Side-chain replacements in a nanobody against nicotinamide-nucleotide adenylyltransferase

A binder at this site must cover hydrophobic side chains while accommodating the acidic groups and exposed loop backbone beside them, which are costly to take out of water without a partner. The target is nicotinamide-nucleotide adenylyltransferase from Methanococcus maripaludis, and the binder is a nanobody. All structures and binding effects described here are computed, not measured.

Target sequence: MRAFLIGRWQPFHKGHLEIIKKISKEVDEIIIGIGSCQKSHTLTDPFTAGERMMMITKTLENYDINYYAIPINDIDYNAVWVSCVESLTPPFTTIYTGNSLVRELFSEKNYNVKKPELYNRTDYSGTKIRKKMLDGSNWEHLVPEEVVKVIEEIDGINRIRRLSEKDYDEE

Starting nanobody: QLQLVESGGGLVQAGGSMRLSCAASRNIGNALVGWHRQAPGKQRELVAKILLTKTGYADSVKGRFTISRDNTKNTVYLQMNSLKVEDTAVYYCAAQFHPSESWYWGQGTQVTVSS

Predicted starting complex, target first:
């Protein structure tokens, strides 16, 4: 059995890891969709799809989990988005999501849609973690150690802080 | 920048009706649009949603509330009939444009139902 899970992973955090570990006990393989793969270098989406993939893959090296990590881009045509996902992924029949739009779109196509048990934990939130990165609060305990190393390698904290500065460019 | 602006809230007697409007600054015809409410001391809850032609409602409002969309005005409506004191809350318009995004939220409009 193969399951699909999609998120932005901005960044990949401990809540995400807990969800993946639980799903891995219920299925043979996990397809990890890296959503909005075309977005990076904004305050809401600071990391590239490749950087997010590195966060996921280096963390999961420490676990016996069979997975695929696949970039999924946005399209402005939600009626066909599931078909786009299908063209990029191995076959699956089960999806885990807490996102209302994802649930609606896959349910229309007769997929088995499940809610992840730990998806709603409030301490683990990409928005809260990114805010802590911006304001200098402690964020490292909220993400896997390998994610900290990736963010250090790409100088990710300075990237976020520079993105928050006013831009005076004239073009 | 996306803006969602709610209007139409206010004070209404129990049993009355009220229509909320949510005007968007860009096309929302492809988006999942929802009305959420938050009563004092309670968690925010989804009460109605619309995606394309499909609608959905919370059990507590079925038969009393109707969500609709006017794509020519980029506006979503919530018609609220047979209002109860328990419907008193701040009502928020929200939209999800892409499957990888969270809800974009409006600022909210107060609805107060007096007995």
């Amino acid at each position: 059995m193969r399951a699909f899970l999609i998120g932005r992973w901005q960044p990949f955090h401990k809540g995400h890891l807990e969800i993946i570990k639980k799903i891995s006990k219920e299925v043979d393989e996990i397809i990890i969709g890296i959503g909005s793969c075309q977005k990076s270098h904004t305050l809401t989406d600071p990391f590239t799809a490749g950087e997010r993939m590195m966060m996921i893959t280096k963390t999961l090296e420490n676990y016996d989990i069979n997975y695929y990590a696949i970039p999924i881009n946005d399209i402005d045509y939600n009626a066909v988005w599931v078909s786009c996902v299908e063209s990029l992924t191995p076959p699956f029949t089960t999806i885990y999501t807490g996102n209302s739009l994802v649930r609606e779109l896959f349910s229309e196509k007769n997929y088995n849609v499940k809610k992840p048990e730990l998806y709603n934990r409030t301490d683990y939130s990409g928005t809260k973690i990114r805010k802590k990165m911006l304001d200098g609060s402690n964020w490292e305990h909220l993400v896997p150690e390998e994610v900290v190393k990736v963010i250090e390698e790409i100088d990710g904290i300075n990237r976020i802080r520079r993105l928050s500065e006013k831009d005076y460019d004239e073009e | 920048q996306l803006q969602l602006v709610e209007s139409g809230g206010g004070l209404v007697q129990a049993g009355g009706s009220m229509r909320l409007s949510c005007a968007a600054s860009r096309n929302i015809g492809n988006a999942l649009v929802g009305w959420h409410r938050q009563a004092p001391g309670k968690q925010r809850e989804l009460v109605a949603k619309i995606l394309l032609t499909k609608t959905g409602y919370a059990d507590s409002v079925k038969g009393r509330f109707t969500i609709s969309r006017d794509n020519t005005k980029n506006t979503v409506y919530l018609q609220m009939n047979s209002l109860k004191v328990e419907d008193t809350a701040v009502y928020y318009c929200a939209a999800q444009f892409h499957p990888s995004e969270s809800w974009y939220w409006g600022q909210g409009t107060q609805v107060t139902v007096s007995s």

Numbering runs sequentially along each chain, without an antibody scheme. Initially, the nanobody's binding loops divide the site: CDR1 touches target Asn78, Ser100 and Leu101, CDR2 meets the helix carrying target Glu104, and CDR3 reaches toward target Arg8 and Trp81. Every replacement is in the binder. Each variant is built on and compared with the working design, the best so far.

H98I changes a CDR3 histidine that lies against target Asp74 and Asp76 and hydrogen-bonds to Asp76 and the Ile75 backbone. Predicted affinity decreases, so histidine stays. The variant cannot be placed reliably on the target. Isoleucine's side chain forms no hydrogen bonds, which may suit this acidic loop poorly.

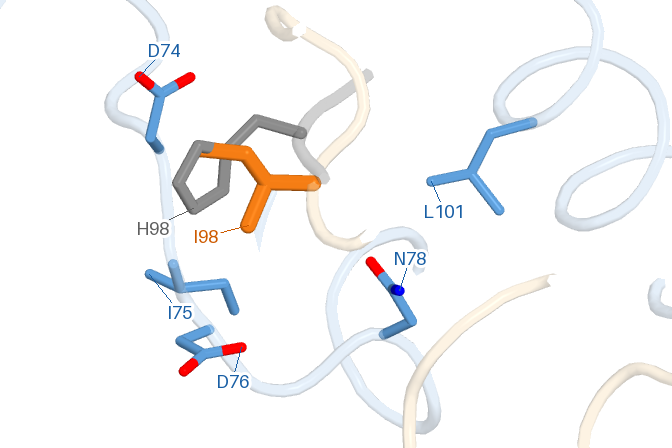
H98I near target Asp74, Ile75 and Asp76, with the old side chain gray, the new one orange and target residues blue. The close-ups each come from a single predicted structure, whose polar contacts are dashed; some don't hold up in repeat predictions, and the text doesn't count them.

F97E replaces a CDR3 phenylalanine whose only contact is a hydrogen bond from its backbone to target Asn78. Predicted affinity increases, and Glu97 enters the working design. The backbone bond persists. Elsewhere, binder Leu32 and Lys49 settle against target Glu104 and binder Lys54 against target Glu108, while binder His98 loses its bond to target Asp76. Glutamate adds no contact of its own, so the benefit may be indirect.

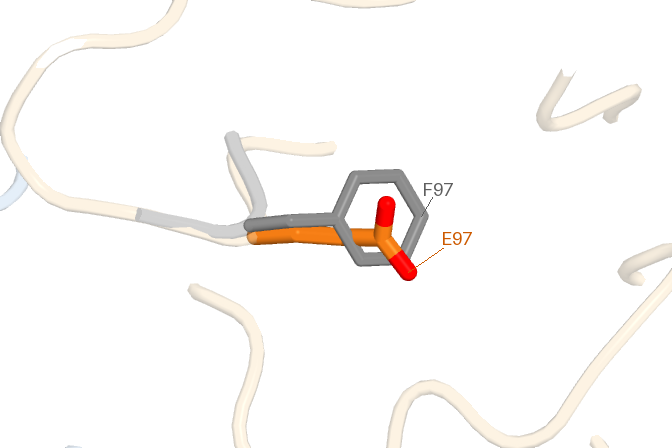
F97E, with no target residue close enough to be drawn.

In CDR2, K54R exchanges a lysine resting against target Glu108 for another positive residue. Predicted affinity is essentially unchanged, and lysine is retained. Arginine keeps the contact and adds a salt bridge to Glu108, whose attraction may only just repay the cost of displacing water.

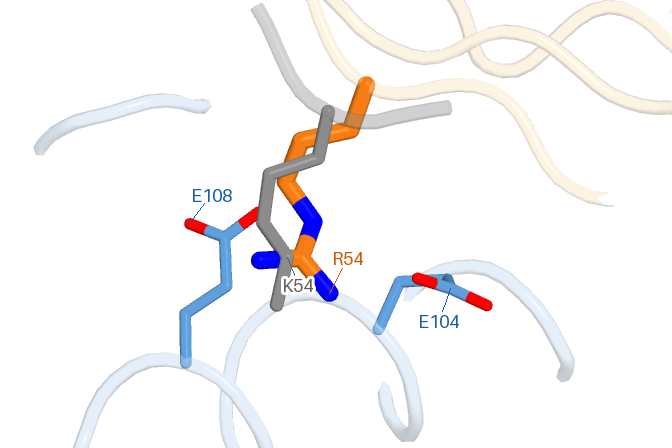
K54R beside target Glu104 and Glu108.

N30S, L51T and P99V span the binding loops. Binder Asn30 hydrogen-bonds with target Asp76 and Asn78 and touches Tyr77; binder Leu51 covers target Leu101, Glu104 and Leu105; binder Pro99 meets target Trp81, Asn99 and Leu101. Predicted affinity decreases sharply, and the variant is dropped. No dependable bound structure emerges. Reduced hydrophobic coverage or a more flexible CDR3 could contribute, but the effects cannot be separated.

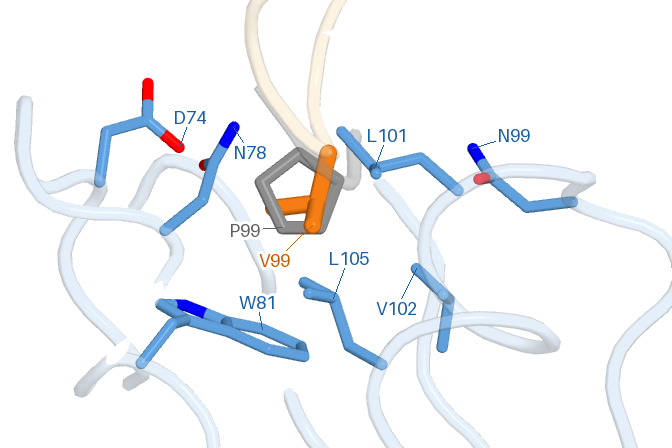
P99V near target Trp81, Asn99 and Leu101.

H98Y and S100F put larger rings into CDR3. Binder His98 touches target Asp74 and bonds to the Ile75 backbone, while binder Ser100 lies against target Arg8 and Gly35. The result is a large decrease in predicted affinity, and neither is kept. Yet the tyrosine bonds to target Asp76, and the phenylalanine additionally reaches target Ile6, Gly7, Trp81 and Val102. Some packing is lost elsewhere, so the rings may fit only by disturbing their neighbors.

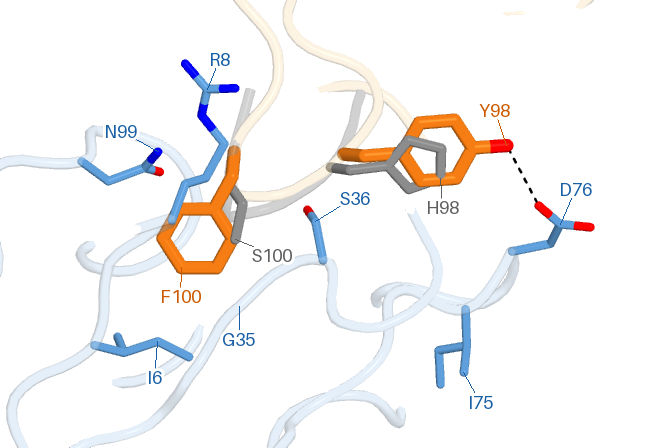
S100F and H98Y near target Ile6, Arg8 and Asp76.

L32I, K49V and L51D alter the surface facing the target helix. Binder Leu32 touches target Ser100, Leu101 and Glu104, binder Lys49 forms a salt bridge with that glutamate, and binder Leu51 lies alongside it. Predicted affinity decreases greatly, leaving the working design as it was. The variant's placement is uncertain, but removing a positive charge and adding a negative one near target Glu104 is plausibly unfavorable.

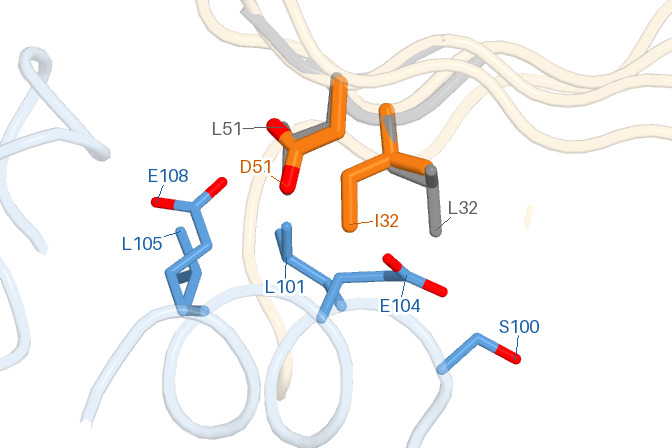
L51D and L32I laid onto the earlier design's pose, near target Leu101, Glu104 and Leu105.

N30Q, L32R and S100E change the asparagine beside target Tyr77, the leucine over target Leu101 and the serine against target Arg8 and Gly35. The set is rejected after a steep decrease in predicted affinity. Its contacts cannot be assigned with confidence. Burying new charges near hydrophobic groups is one possible cost.

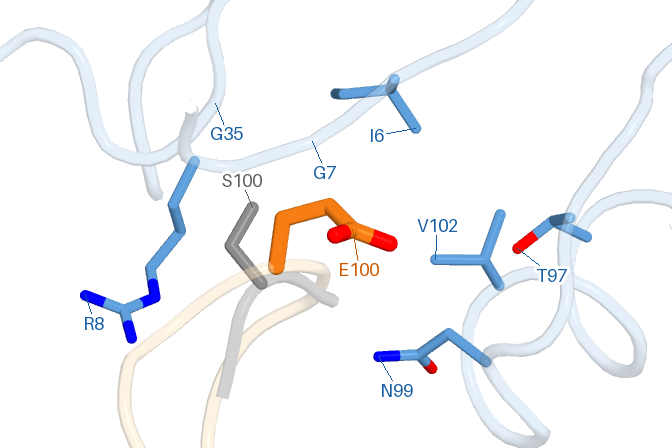
S100E near target Ile6, Arg8 and Gly35.

L51I and K54N modify CDR2, where the leucine covers target Leu101, Glu104 and Leu105 and the lysine touches target Glu108. Predicted affinity holds about level, and the pair is not adopted. Isoleucine keeps target Leu101 and Glu104, while asparagine only grazes Glu108. This suggests that the contacts with target Leu105 and Glu108 contribute little here.

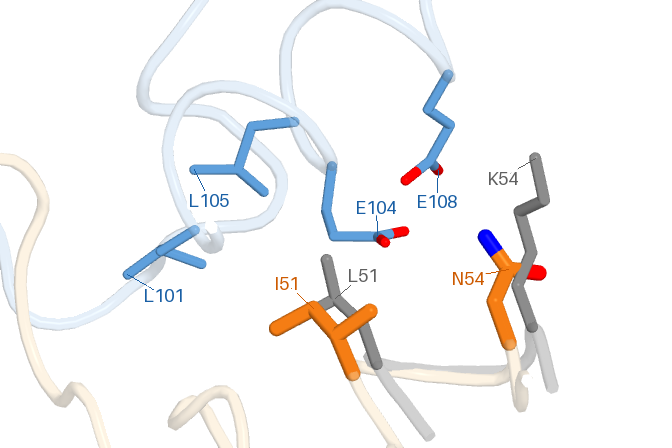
L51I and K54N beside target Leu101, Glu104, Leu105 and Glu108.

L52F, S100L and W103T come together. Binder Leu52 in CDR2 touches target Ala79; in CDR3, binder Ser100 meets target Arg8 and Gly35, and binder Trp103 rests on the target's own Ser100. Predicted affinity increases, and all three are carried forward. The phenylalanine covers target Asn78 as well as Ala79, the leucine extends to target Ile6 and Gly7, and the threonine makes no lasting contact. Binder Gln96 gains a bond to target Asn99, while binder His98 and Pro99 lose hydrogen bonds. Fuller hydrophobic packing probably outweighs the losses, though no replacement can be credited alone.

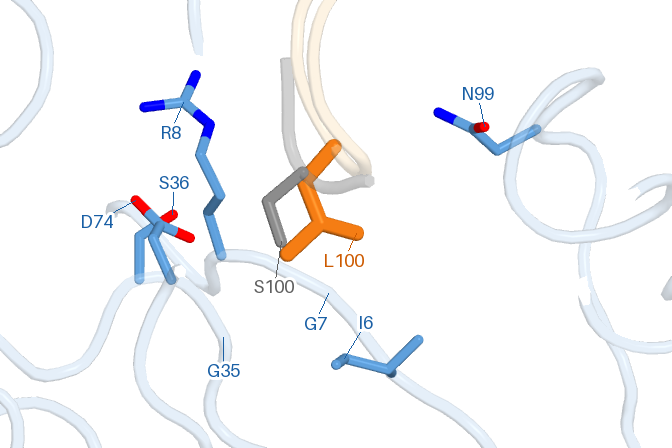
S100L near target Ile6, Gly7, Arg8 and Gly35.

F52T and E97L remove the ring over target Asn78 and Ala79 and the glutamate whose backbone bonds to Asn78. A large decrease in predicted affinity rules the pair out. Threonine has no stable hold on the target, while leucine preserves the backbone bond. Lost ring packing is a likely cost, and the lost charge may also matter.

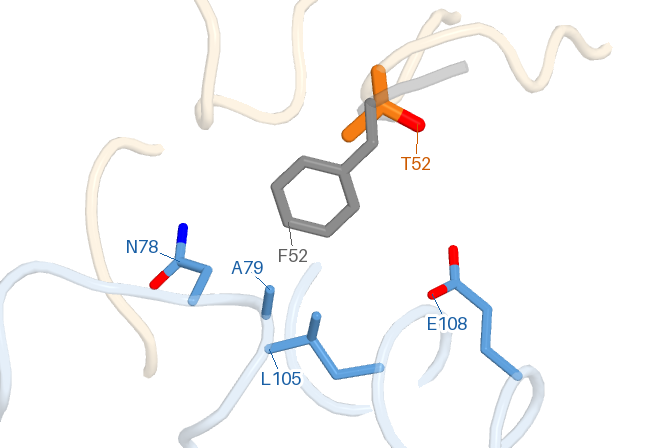
F52T near target Asn78 and Ala79.

F52R, P99H and L100F replace that same ring, the proline against target Trp81 and Leu101, and the leucine reaching target Ile6. Predicted affinity decreases steeply, and none is retained. No trustworthy binding arrangement is found. Adjacent bulky rings might overcrowd CDR3, although the arginine could also be responsible.

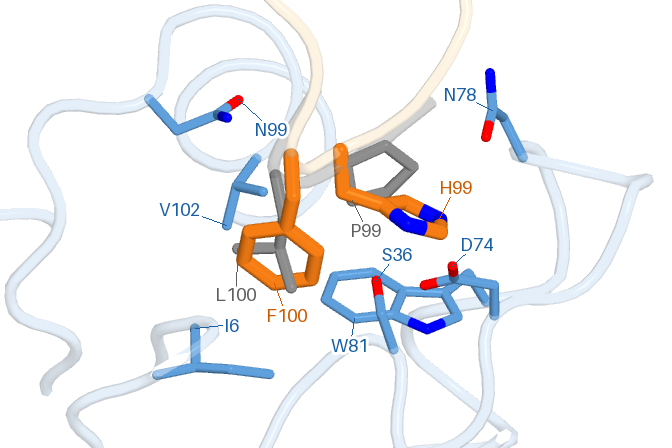
L100F and P99H near target Ile6, Trp81 and Val102.

H98K and T103W change a histidine that now only brushes target Ile75, Asn78 and Leu101, and a threonine without a regular partner. With an increase in predicted affinity, this becomes the working design. The restored tryptophan lies on target Ser100, while lysine scarcely reaches target Asn78 and Leu101. Binder Glu101 trades its salt bridge with target Lys39 for a backbone bond to target Asn99, which binder Gln96 releases. Tryptophan packing, positive charge near the acidic loop, or both could explain the gain.

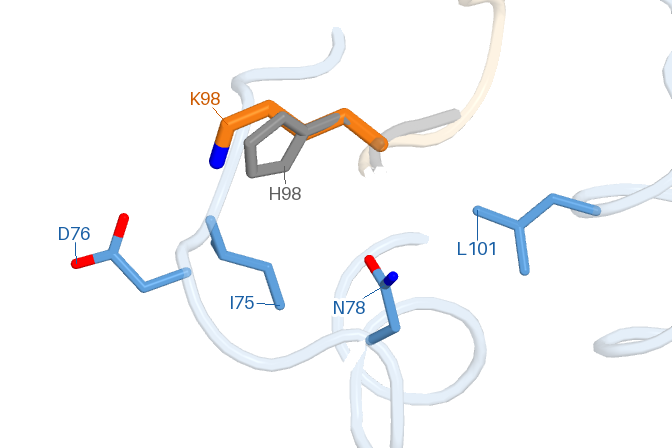
H98K near target Ile75, Asp76 and Asn78.

N30T and K98F replace the CDR1 asparagine, which bonds to the backbones of target Asp76 and Asn78, and the lysine skimming target Asn78 and Leu101. Predicted affinity decreases markedly, so both are discarded. Threonine keeps only the bond from its own backbone to target Asn78, and phenylalanine lies against target Asp76. Lost hydrogen bonds and a nonpolar ring beside a carboxylate may both hurt.

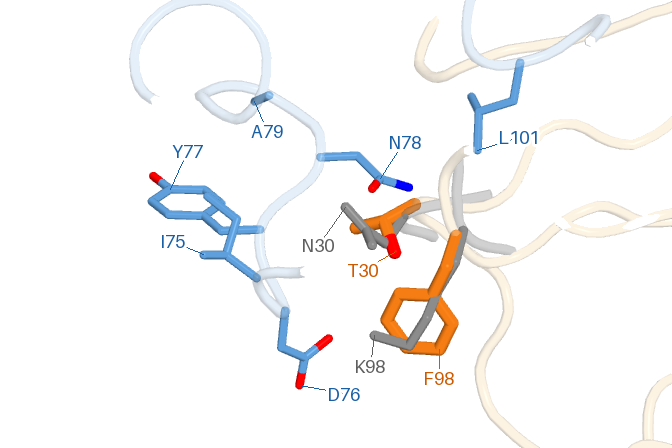
N30T and K98F near target Asp76, Tyr77 and Asn78.

N30L changes only that asparagine, the partner of target Asp76 and Asn78, to a nonpolar residue of similar size. Predicted affinity decreases, and asparagine remains. Leucine touches target Tyr77 and keeps its backbone bond to Asn78, but the side-chain bonds disappear and CDR3 loses some packing. The amide therefore seems to supply something that shape alone cannot.

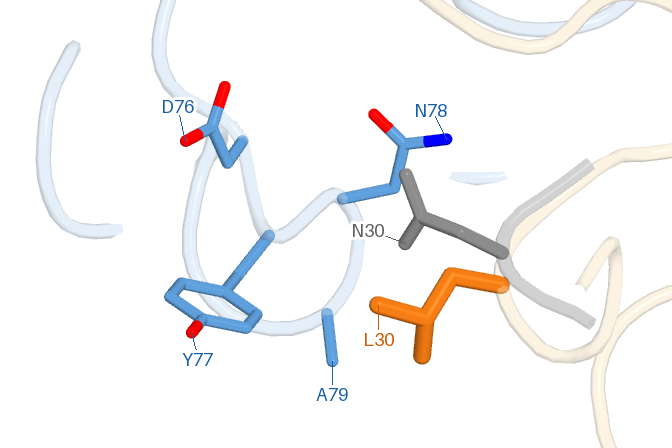
N30L beside target Asp76, Tyr77 and Asn78.

L51D, F52Y and E97I affect the leucine on target Leu101 and Leu105, the ring on target Asn78 and Ala79, and the glutamate bonded through its backbone to Asn78. There is a large decrease in predicted affinity, and the variant is set aside. Its bound position is unresolved. Both variants containing binder Asp51 fare badly, consistent with a penalty for charge against leucines, though neither isolates it.

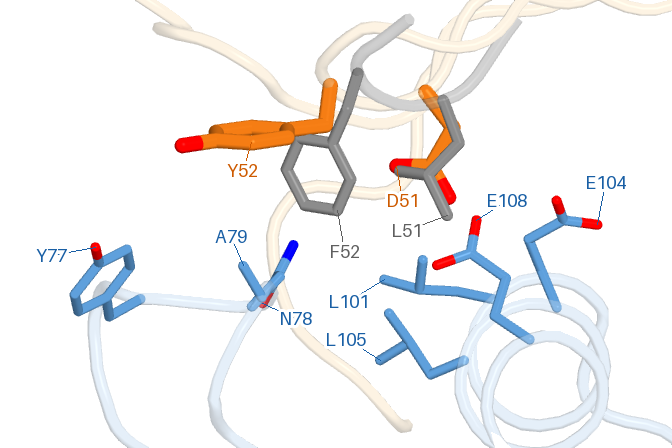
L51D and F52Y near target Asn78, Leu101 and Leu105.

K49L and Q96H replace the lysine paired with target Glu104 and the CDR3 glutamine that touches target Leu101 and bonds to its backbone. Predicted affinity decreases strongly, and the working design stands. Leucine makes no persistent contact. Histidine still touches target Leu101 but bonds to Asn99 instead, and binder Trp103 leaves target Ser100. The rearranged contacts apparently fail to compensate for the lost polar hold on the helix.

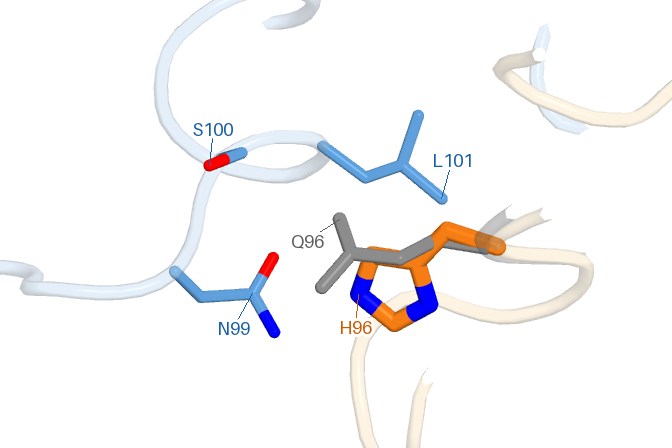
Q96H near target Asn99, Ser100 and Leu101.

F52L, E97M and L100F change the ring and glutamate that meet target Asn78, and the leucine nestled among target Ile6, Gly7, Arg8, Gly35 and Val102. Predicted affinity decreases by a wide margin, and none is adopted. Binder Leu52 touches only target Ala79, methionine keeps the backbone bond, and phenylalanine reaches target Trp81 instead of Val102. Too little bulk at binder position 52 and too much at 100 is one possible reading.

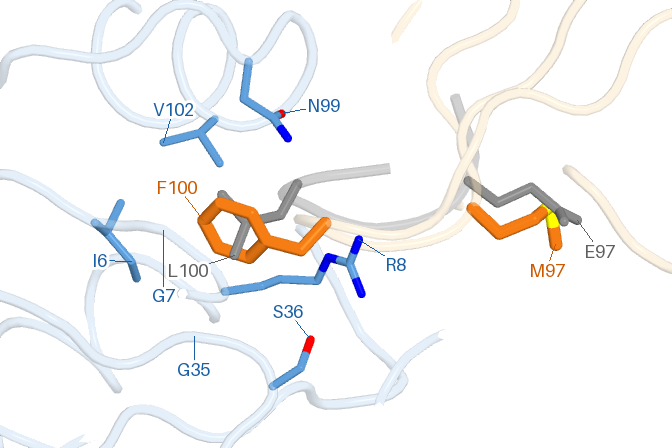
L100F and E97M near target Ile6, Arg8 and Val102.

N30Q lengthens the amide side chain that bonds to the backbones of target Asp76 and Asn78. Predicted affinity stays about the same, and asparagine is kept. Glutamine loses the bond to target Asp76 but retains those with Asn78 and touches Tyr77. Compared with leucine, this suggests that bonding to the target Asn78 backbone is the useful feature.

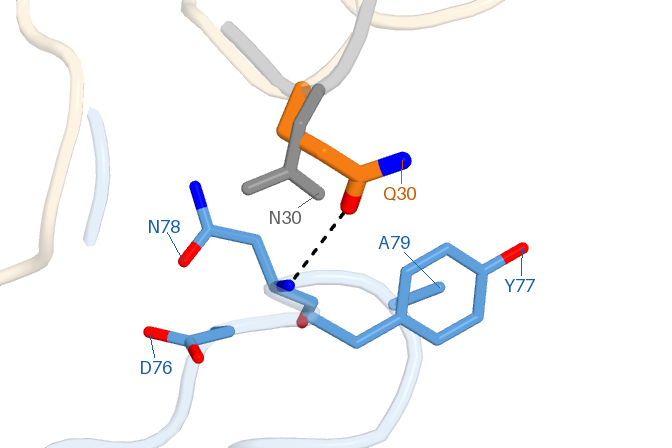
N30Q beside target Asp76, Tyr77 and Asn78.

The best design overall carries L52F, F97E, H98K and S100L, with binder Trp103 back as it began. Its predicted affinity is far higher than that of the start, and its interface is modelled with confidence.

Final nanobody: QLQLVESGGGLVQAGGSMRLSCAASRNIGNALVGWHRQAPGKQRELVAKILFTKTGYADSVKGRFTISRDNTKNTVYLQMNSLKVEDTAVYYCAAQEKPLESWYWGQGTQVTVSS

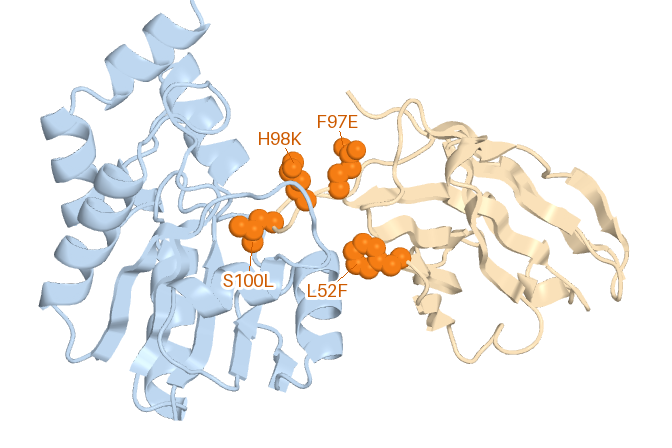
The final complex, with the target pale blue, the binder pale orange and side chains that differ from the start as orange spheres.

The predictions favor a binder with hydrophobic groups sized to each part of this site. Binder Leu32, Leu51 and Pro99 surround target Leu101, with isoleucine tolerated at 51. Binder Phe52 covers target Asn78 and Ala79, binder Trp103 rests on target Ser100, and binder Leu100 fits beside target Ile6 and Gly7.

Around this packing, they favor an amide at binder position 30 for the target Asn78 backbone, binder Gln96 for the target Leu101 backbone, and binder Lys49 opposite target Glu104. In the binder, glutamate is preferred at 97 for reasons its contacts leave unclear, lysine is compatible with 98, and 54 is permissive. The binder choices to avoid are nonpolar residues at 30 and 98 and, on evidence from combined replacements only, charge at 32 or 51, phenylalanine at 100, and loss of Lys49, Phe52, Gln96 or Pro99.